# Fitting a minibinder to the response regulator VraR

The surface covered by this 88-residue minibinder spans a helix, several strands and adjoining loops of the response regulator protein VraR from an unclassified Syntrophorhabdus. It is largely hydrophobic and rich in aromatic side chains. All structures and binding effects described here come from prediction, not measurement.

Target sequence: MAQTKLSFDTSLNLFKAVFESAPDIAVNILDKDYTVLWSNKVMAAAVEKPLSEMIGKPCYKVWRRREAPCPVCLLKIVSDTKEPCIMERWLDLPNKERRYAEVKAYPIFDEDGSVKHIFEIIIQITDKKRDEKKRKKYIESLEETLRELNKTENIDHVKPVAEGRDIALTLREQEVLRLITRGFSNREIADILCISPDTVKTHVRNIFFKLAVKDRTQAAVWAASHNLR

Starting binder: QFSFSDFKKKKSSKDFLEAFFEFVKEFAKKTGQEKEFDKIYKEYKKTGDDEAFLKALLGSDLVKDLLKDPGNADFLIHFFIFFFRLNQ

In silico complex, binder last:
């Protein structure tokens, strides 16, 4: 039985060559003692240091300007557990810039089963995190509005006034309205429904016209107060 | 789409490499780059050299384009992690 066999050094060099210029992905190779063995161009640009100034030095000194490892350290977790570790965290960059990132760390073992290297992959997800926060705040605001409506008026006493009127939403418009009440953006709705963002905008405009509401919040409150979930 | 769990099901380096080759082939189909894949594959058919084929694919513009999508990049990272483990 023939097997493909590459030396560790050849495989490592292939990894470095592939990921050296990978866009938007920071890649690091470290040892169990926090020493930077290699970093790609994206990482070097992000920390504003060339590889020559990082290699052979502890990551907490060159990246974090610390004299000791970080209190919650993916490298220590991976070294202790010998399992991959994935977490999301804020990263402080030069110029006081902060980015939210998914950080994945993977152990590579020596022949005796000890951790030889740790491969760390960092992908910025700041925009995704910001969108989730905005949606959470929107939902909280909507819930507060509904709570105030229930407090001052019995919603059950709101008479239906839709009979004989053009308040009939299409099935697609109902789907879009339900997603609006759940705090999704037009782009997110477009992805969920597999349609263009411009098509979603048209549905939203038609919903506003049919409901006689002026904005997205009013449409969401209308839907919630009429049990359209 | 290929995932880390798909790689765990492979029992040999050959099966693992074939899964990777198919992943790149499917990407080439989706992006209209079949000619570039076929050029590298024709040389592989002549030699039967899995290592040479792997190196040619990994160094190609096809894989560079593949890496522009973080999901594809994640797949390729897992390829290397499993490849290192299988060859120890």
């Amino acid at each position: 039985m023939a097997q493909t066999k590459l030396s560790f050094d050849t495989s490592l060099n292939l990894f470095k060559a592939v990921f050296e210029s990978a866009p938007d992905i920071a890649v690091n190779i470290l040892d169990k003692d926090y020493t930077v063995l290699w970093s790609n161009k994206v990482m070097a640009a992000a920390v504003e240091k060339p590889l020559s100034e990082m290699i052979g030095k502890p990551c907490y000194k060159v990246w974090r300007r610390r004299e000791a490892p970080c209190p919650v350290c993916l490298l220590k977790i991976v070294s202790d557990t010998k399992e991959p570790c994935i977490m999301e965290r804020w990263l402080d960059l030069p110029n006081k810039e902060r980015r939210y990132a998914e950080v994945k760390a993977y152990p590579i073992f020596d022949e005796d089963g000890s951790v030889k290297h740790i491969f760390e992959i960092i992908i910025q997800i700041t925009d995704k995190k910001r969108d989730e926060k905005k949606r959470k705040k929107y939902i909280e605001s909507l819930e507060e509005t509904l709570r105030e409506l229930n407090k001052t008026e019995n919603i059950d006493h709101v008479k239906p006034v839709a009979e004989g009127r053009d308040i009939a939403l299409t099935l697609r418009e109902q789907e879009v309205l339900r997603l609006i009440t759940r705090g999704f953006s037009n782009r997110e709705i477009a992805d969920i429904l597999c349609i263009s963002p411009d098509t979603v905008k048209t549905h939203v405009r038609n919903i506003f016209f049919k409901l006689a509401v002026k904005d997205r919040t009013q449409a969401a409150v209308w839907a919630a107060s009429h049990n359209l979930r | 789409q290929f995932s880390f769990s798909d790689f765990k099901k492979k029992k040999s380096s050959k099966d693992f490499l074939e899964a990777f080759f198919e992943f790149v082939k499917e990407f080439a189909k989706k992006t209209g780059q079949e000619k570039e894949f076929d050029k590298i594959y024709k040389e592989y058919k002549k030699t039967g050299d899995d290592e040479a084929f792997l190196k040619a694919l990994l160094g190609s513009d096809l894989v560079k384009d593949l890496l522009k999508d973080p999901g594809n990049a994640d797949f390729l990272i897992h390829f290397f992690i499993f490849f290192f483990r299988l060859n120890q």

Each round mutated the best design so far, and mutations were carried forward only where stated.

## Round 1: I77F

Ile77, in the binder's sixth helix, lay against target Phe19 and Ile121. For the I77F variant, the predicted strength of binding grew, and the mutation was kept. The ring retained both contacts and added target Phe15, Val27, Tyr106, Phe119 and Glu120, probably filling hydrophobic space between helix and strands.

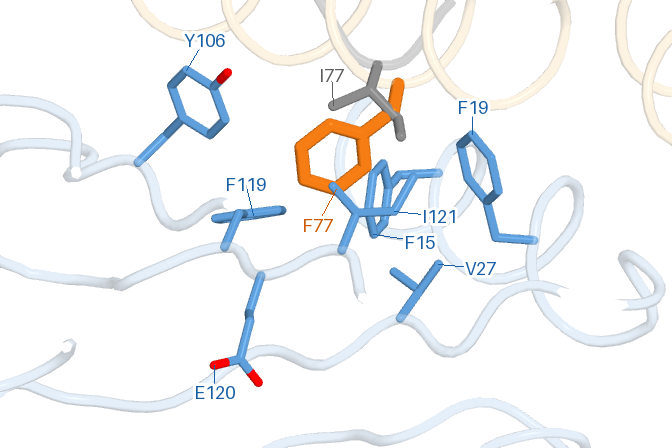
I77F, with the old side chain gray, the new one orange, and target residues including Phe15, Phe19 and Tyr106 blue. The close-ups each come from a single predicted structure, whose polar contacts are dashed; the description keeps to bonds found in a majority of the models.

## Round 2: K68F and D74L

Binder Lys68 grazed target Pro23, while Asp74 formed a salt bridge with target Lys104 and touched Ile123. When K68F and D74L were introduced, modelled binding was essentially unchanged. Phe68 met target Pro23, and Leu74 met Lys104, Ile121 and Ile123. Extra packing may have offset the lost salt bridge.

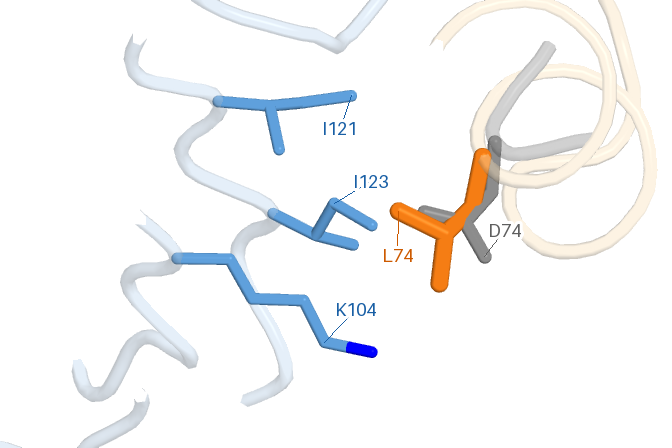
D74L beside target Lys104, Ile121 and Ile123.

## Round 3: P70T

Binder Pro70 scarcely reached target Ile25 and Ile123. With P70T, predicted binding stayed put. Threonine sat more firmly against both isoleucines, apparently too small a gain to matter alone.

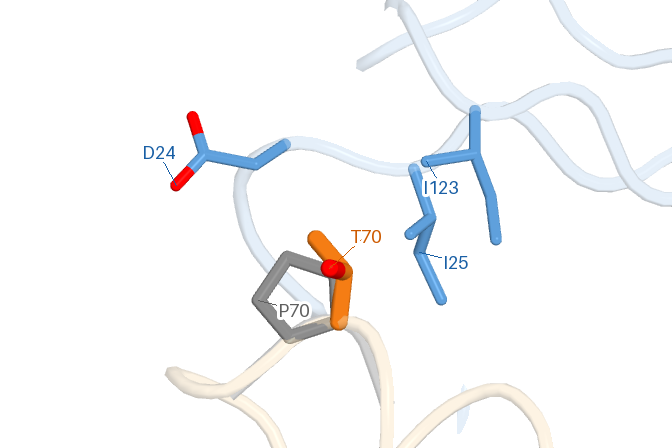
P70T beside target Asp24, Ile25 and Ile123.

## Round 4: E51R, F77I and H78R

Binder Glu51 touched target Leu6, Phe77 occupied its hydrophobic pocket, and His78 hydrogen-bonded to target Tyr106. For this variant, computed binding strength shrank sharply. Ile77 reached only target Phe15, Phe19 and Ile121, Arg78 lost the hydrogen bond, and Arg51 merely brushed target Thr10. Undoing the first round probably contributed, although the arginines may also have cost something.

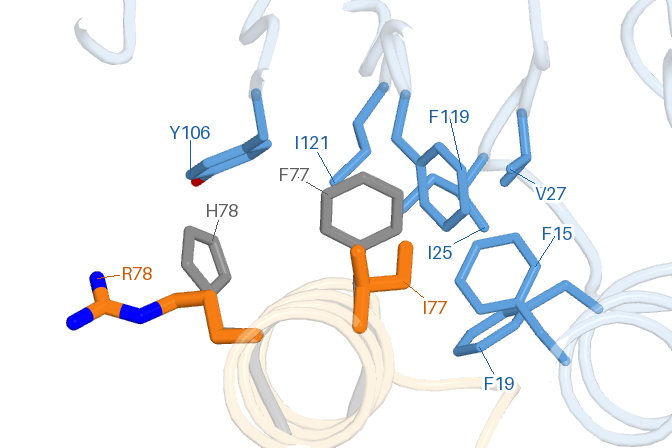
F77I and H78R near target Phe15, Phe19, Tyr106 and Ile121.

## Round 5: A73K, F84Y and R85F

Binder Ala73 touched target Ile25, and Arg85 hydrogen-bonded to the backbone of target Pro107. Binder Phe84 nestled among target Phe8, Ser11, Leu12, Phe15, Ile108 and Phe119. When the three mutations were introduced, predicted binding was greatly weakened. The binder could not be placed reliably, so no contacts explain the loss. Burying a charge or a hydroxyl is one possible cause.

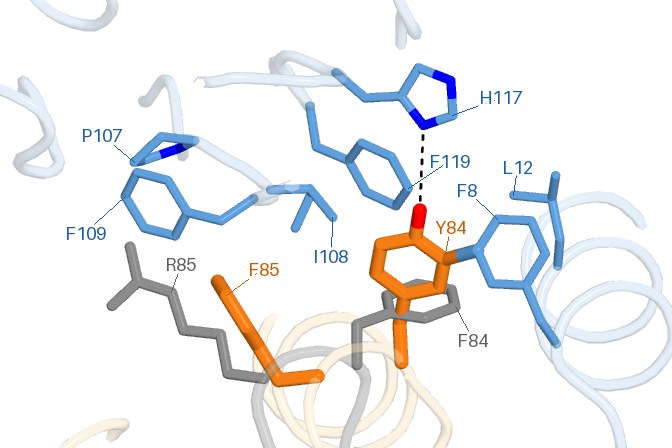
F84Y and R85F with target Phe8, Pro107, Ile108 and Phe119.

## Round 6: L58Y, D74E and F83W

Binder Leu58 covered target Leu14 and Val18, Asp74 paired with target Lys104, and Phe83 touched target Leu6 and Ser11. With these mutations, modelled binding went down. Those partners remained, with Trp83 hydrogen-bonding to Ser11, but Glu74 approached the like charge of target Glu102. Repulsion or the larger rings could have been responsible.

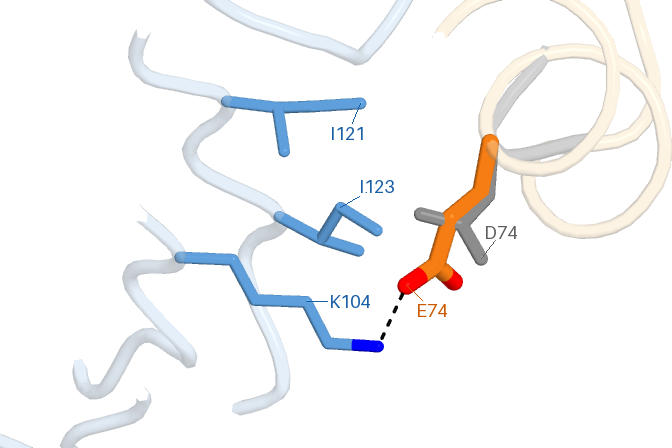
D74E beside target Lys104, Ile121 and Ile123.

## Round 7: K55G, K68S and D74E

Binder Lys55, Lys68 and Asp74 respectively rested on target Leu14, grazed Pro23 and paired with Lys104. For this variant, expected binding strength shrank. Gly55 hardly reached Leu14, Ser68 still grazed Pro23, and Glu74 again neared target Glu102. Glycine may have cost both packing and helix stability, though its effect was not isolated.

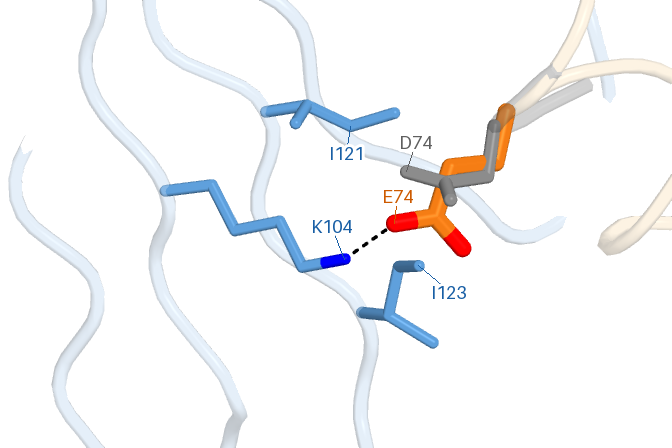
D74E with target Lys104, Ile121 and Ile123.

## Round 8: A73T and I81F

Binder Ala73 faced target Ile25, and Ile81 lay on target Tyr106 and Phe119. When A73T and I81F were introduced, computed binding was much weakened. Thr73 added target Phe19 and Ile121, while Phe81 exchanged target Phe119 for Ile108. The hydrogen bond to target Pro107 disappeared, suggesting that extra bulk had disturbed the seating of the binder's helix.

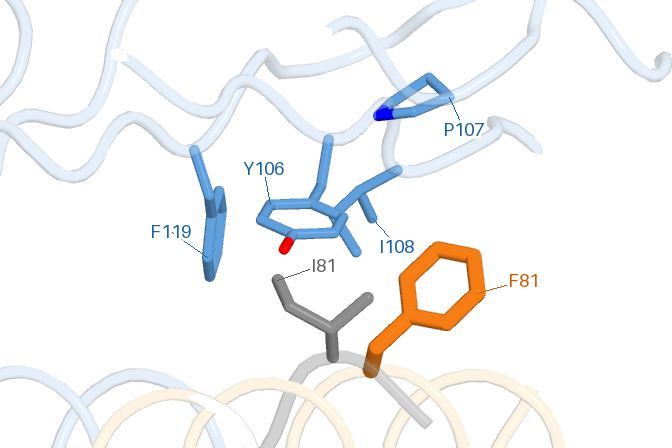
I81F among target Tyr106, Pro107, Ile108 and Phe119.

## Round 9: F77M and F84A

Binder Phe77 and Phe84 each spanned the target's helix and strands, sharing its Phe15 and Phe119. With F77M and F84A, predicted binding went down steeply. Met77 retained only target Phe15, Tyr106 and Ile121, and Ala84 only Phe8. New contacts from the binder's C-terminal end apparently could not replace two well-buried rings.

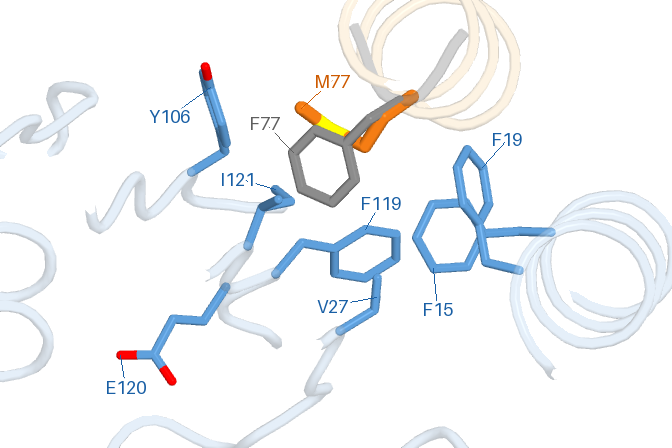
F77M among target residues including Phe15, Tyr106 and Ile121.

## Round 10: K14Y, A73W and D74W

Binder Lys14 had no steady partner, whereas Ala73 touched target Ile25 and Asp74 paired with target Lys104. For this variant, modelled binding strength shrank greatly. Tyr14 found no partner, and Trp74 forfeited the salt bridge. Trp73 spread over target Val18, Phe19, Ala22, Pro23 and Ile25, while binder Leu67 lost Val18 and Ala22, perhaps crowded out.

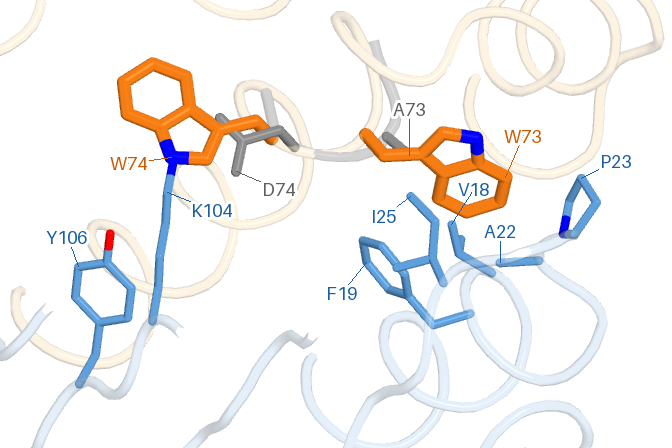
A73W and D74W near target Val18, Phe19, Ala22 and Lys104.

## Round 11: G59Q and P70T

Binder Gly59 made no steady contact, and Pro70 skimmed target Ile25 and Ile123. When G59Q and P70T were introduced, predicted binding improved, and both were kept. Thr70 settled against the two isoleucines, while Gln59 just brushed target Leu14. Because P70T alone had been neutral, glutamine or the combination seems responsible. So light a contact explains little, but replacing glycine may have steadied the binder's fourth helix.

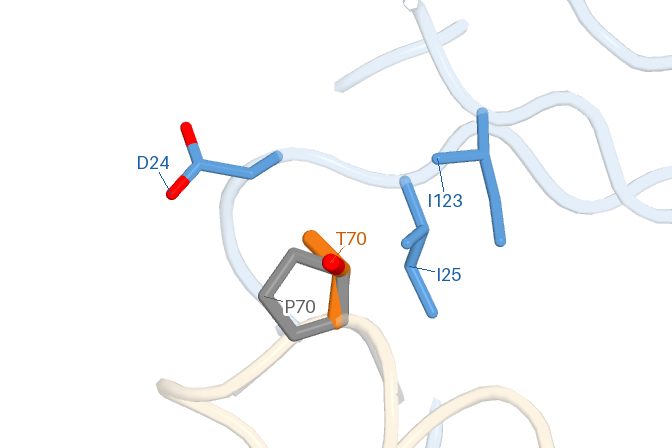
P70T with target Asp24, Ile25 and Ile123.

## Round 12: K14I, L54Y and I81A

Binder Lys14 and Leu54 grazed target Ala2 and Leu6 respectively, while Ile81 covered target Tyr106 and Phe119. With these mutations, computed binding fell sharply. Ile14 reached target Thr4 and Tyr54 reached Leu6, Thr10 and Leu14, but other binder residues lost contacts there. Ala81, like Phe81 earlier, lost target Phe119, hinting that isoleucine's shape suited this site.

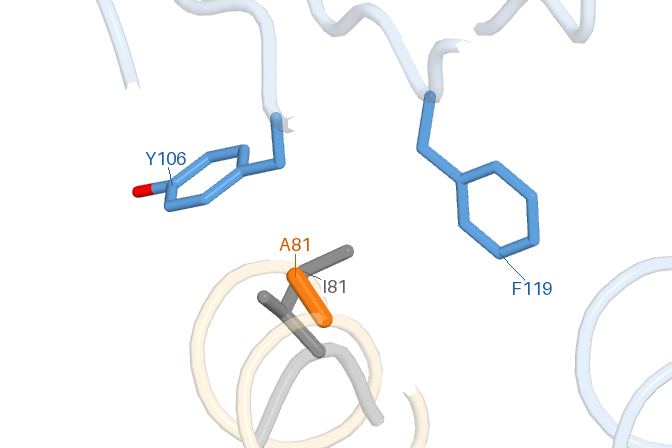
I81A beside target Tyr106 and Phe119.

## Round 13: L17R, E51Q and F77Y

Binder Leu17 touched target Thr4, Glu51 touched target Leu6, and Phe77 filled its pocket. For this variant, predicted binding strength shrank markedly. The binder shifted, with Arg17 and Gln51 making little or no contact. Tyr77 kept target Tyr106 and Phe119 and hydrogen-bonded to the Pro107 backbone, but left the rest of the pocket, which may tolerate a hydroxyl poorly.

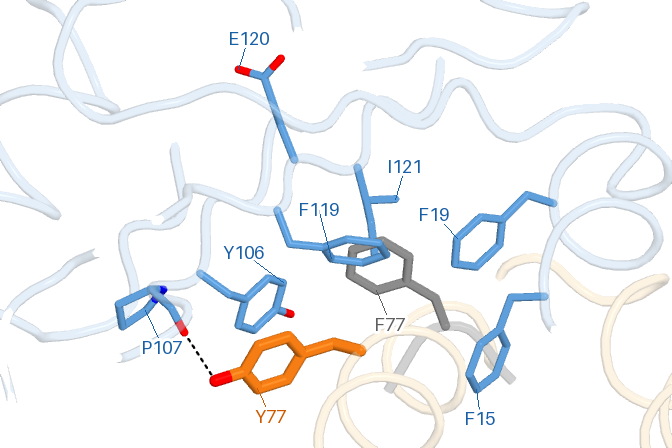
F77Y with target residues including Tyr106, Pro107 and Phe119.

## Round 14: L67V, L76I and F83Y

Binder Leu67 touched target Val18, Phe19 and Ala22, Leu76 touched target Phe19, and Phe83 lay on target Leu6 and Ser11. When the three mutations entered the best design so far, modelled binding improved, and all were kept. Val67 retained only Ala22, and Ile76 still met Phe19. Tyr83 preserved its packing and added a hydrogen bond to the Leu6 backbone, a plausible but unisolated source of the gain. Binder Phe4, Val63 and Lys68 also settled onto target Tyr106, Val18 and Pro23 respectively.

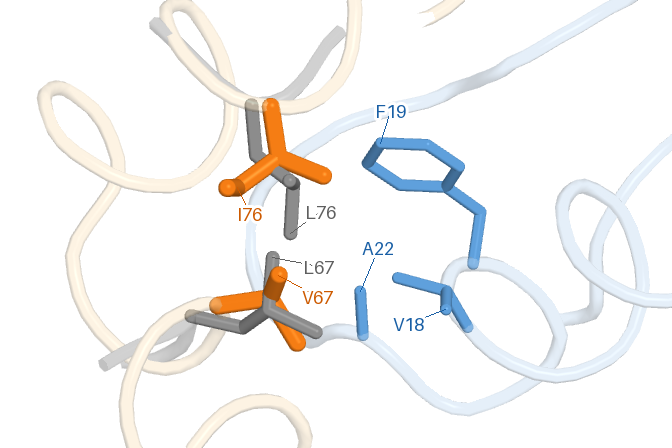
L67V and L76I beside target Val18, Phe19 and Ala22.

## Round 15: D50E, L54I and D74E

Binder Asp50 and Leu54 skimmed target Gln3 and Leu6 respectively, and Asp74 paired with target Lys104. With these mutations, expected binding held steady. The light contacts and salt bridge survived. Glu74 again neared target Glu102, suggesting that this repulsion alone had not caused the losses in rounds 6 and 7.

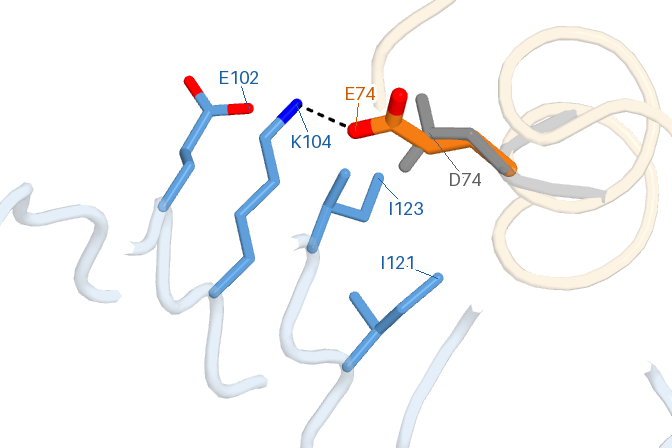
D74E beside target Glu102, Lys104, Ile121 and Ile123.

## Round 16: L54R and F80W

Binder Leu54 grazed target Leu6, while Phe80 pressed against target Leu14, Phe15, Val18 and Phe19. For this variant, computed binding strength shrank severely. Arg54 rested on Leu6, but Trp80 lost Val18 and Phe19. The larger ring may have fitted the target's helix badly, although the new charge could share the blame.

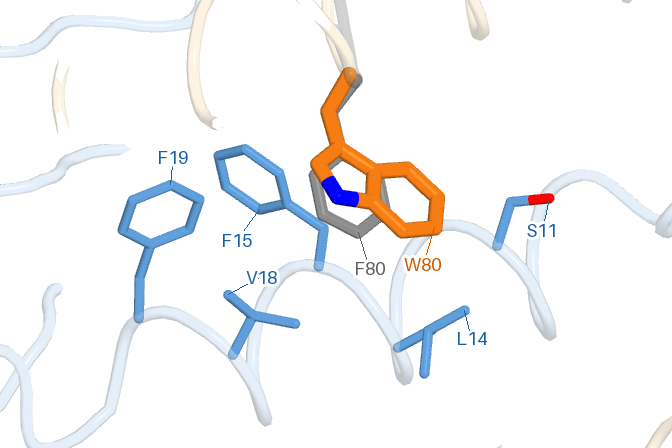
F80W near target Ser11, Leu14, Phe15, Val18 and Phe19.

## Round 17: D50E and D74E

Binder Asp50 scarcely reached target Gln3, and Asp74 paired with target Lys104. When D50E and D74E were introduced, predicted binding was essentially unchanged. Glu50 had no steady contact, and Glu74 kept the salt bridge despite nearby target Glu102. Both sites appeared to tolerate the longer acid.

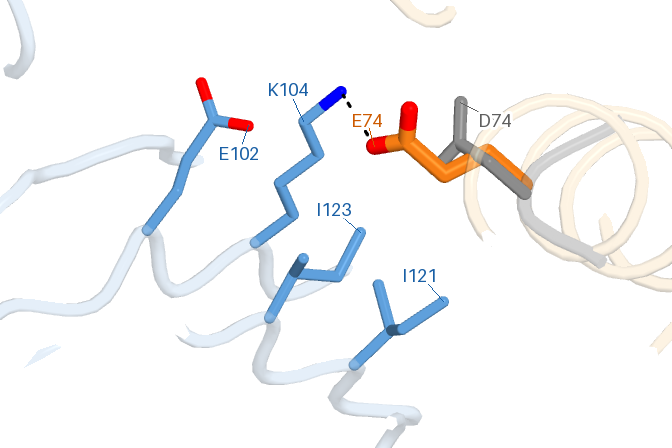
D74E with target Glu102, Lys104, Ile121 and Ile123.

## The resulting design

The best design overall came from round 14 and carried G59Q, L67V, P70T, L76I, I77F and F83Y. It was predicted to bind far better than the starting design, with a confidently modelled interface.

Final binder: QFSFSDFKKKKSSKDFLEAFFEFVKEFAKKTGQEKEFDKIYKEYKKTGDDEAFLKALLQSDLVKDLVKDTGNADFIFHFFIFYFRLNQ

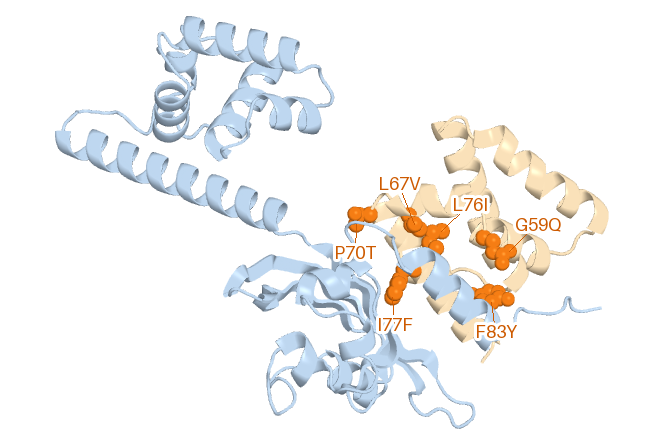
The final complex, with the target pale blue, the binder pale orange and the mutated side chains as orange spheres.

## What this target wants from a binder

The predictions favor a closely fitted hydrophobic face on the binder's sixth helix, with phenylalanine at positions 77, 80 and 84 and isoleucine at 81. The evidence is clearest for Phe77, whose benefit was isolated. Around this core, they favor hydrogen bonds from binder His78 to target Tyr106, and from binder Tyr83 and Arg85 to the target's backbone. Glutamine at binder position 59 together with threonine at 70 was also favored, while position 74 accepted either acid or, in one combination, leucine.

The changes to avoid, all inferred from combined mutations, are shrinking the core side chains, enlarging binder positions 73, 80 or 81, and adding a hydroxyl at 77 or 84. New contacts at the rim did not rescue predicted binding when packing in the core was lost.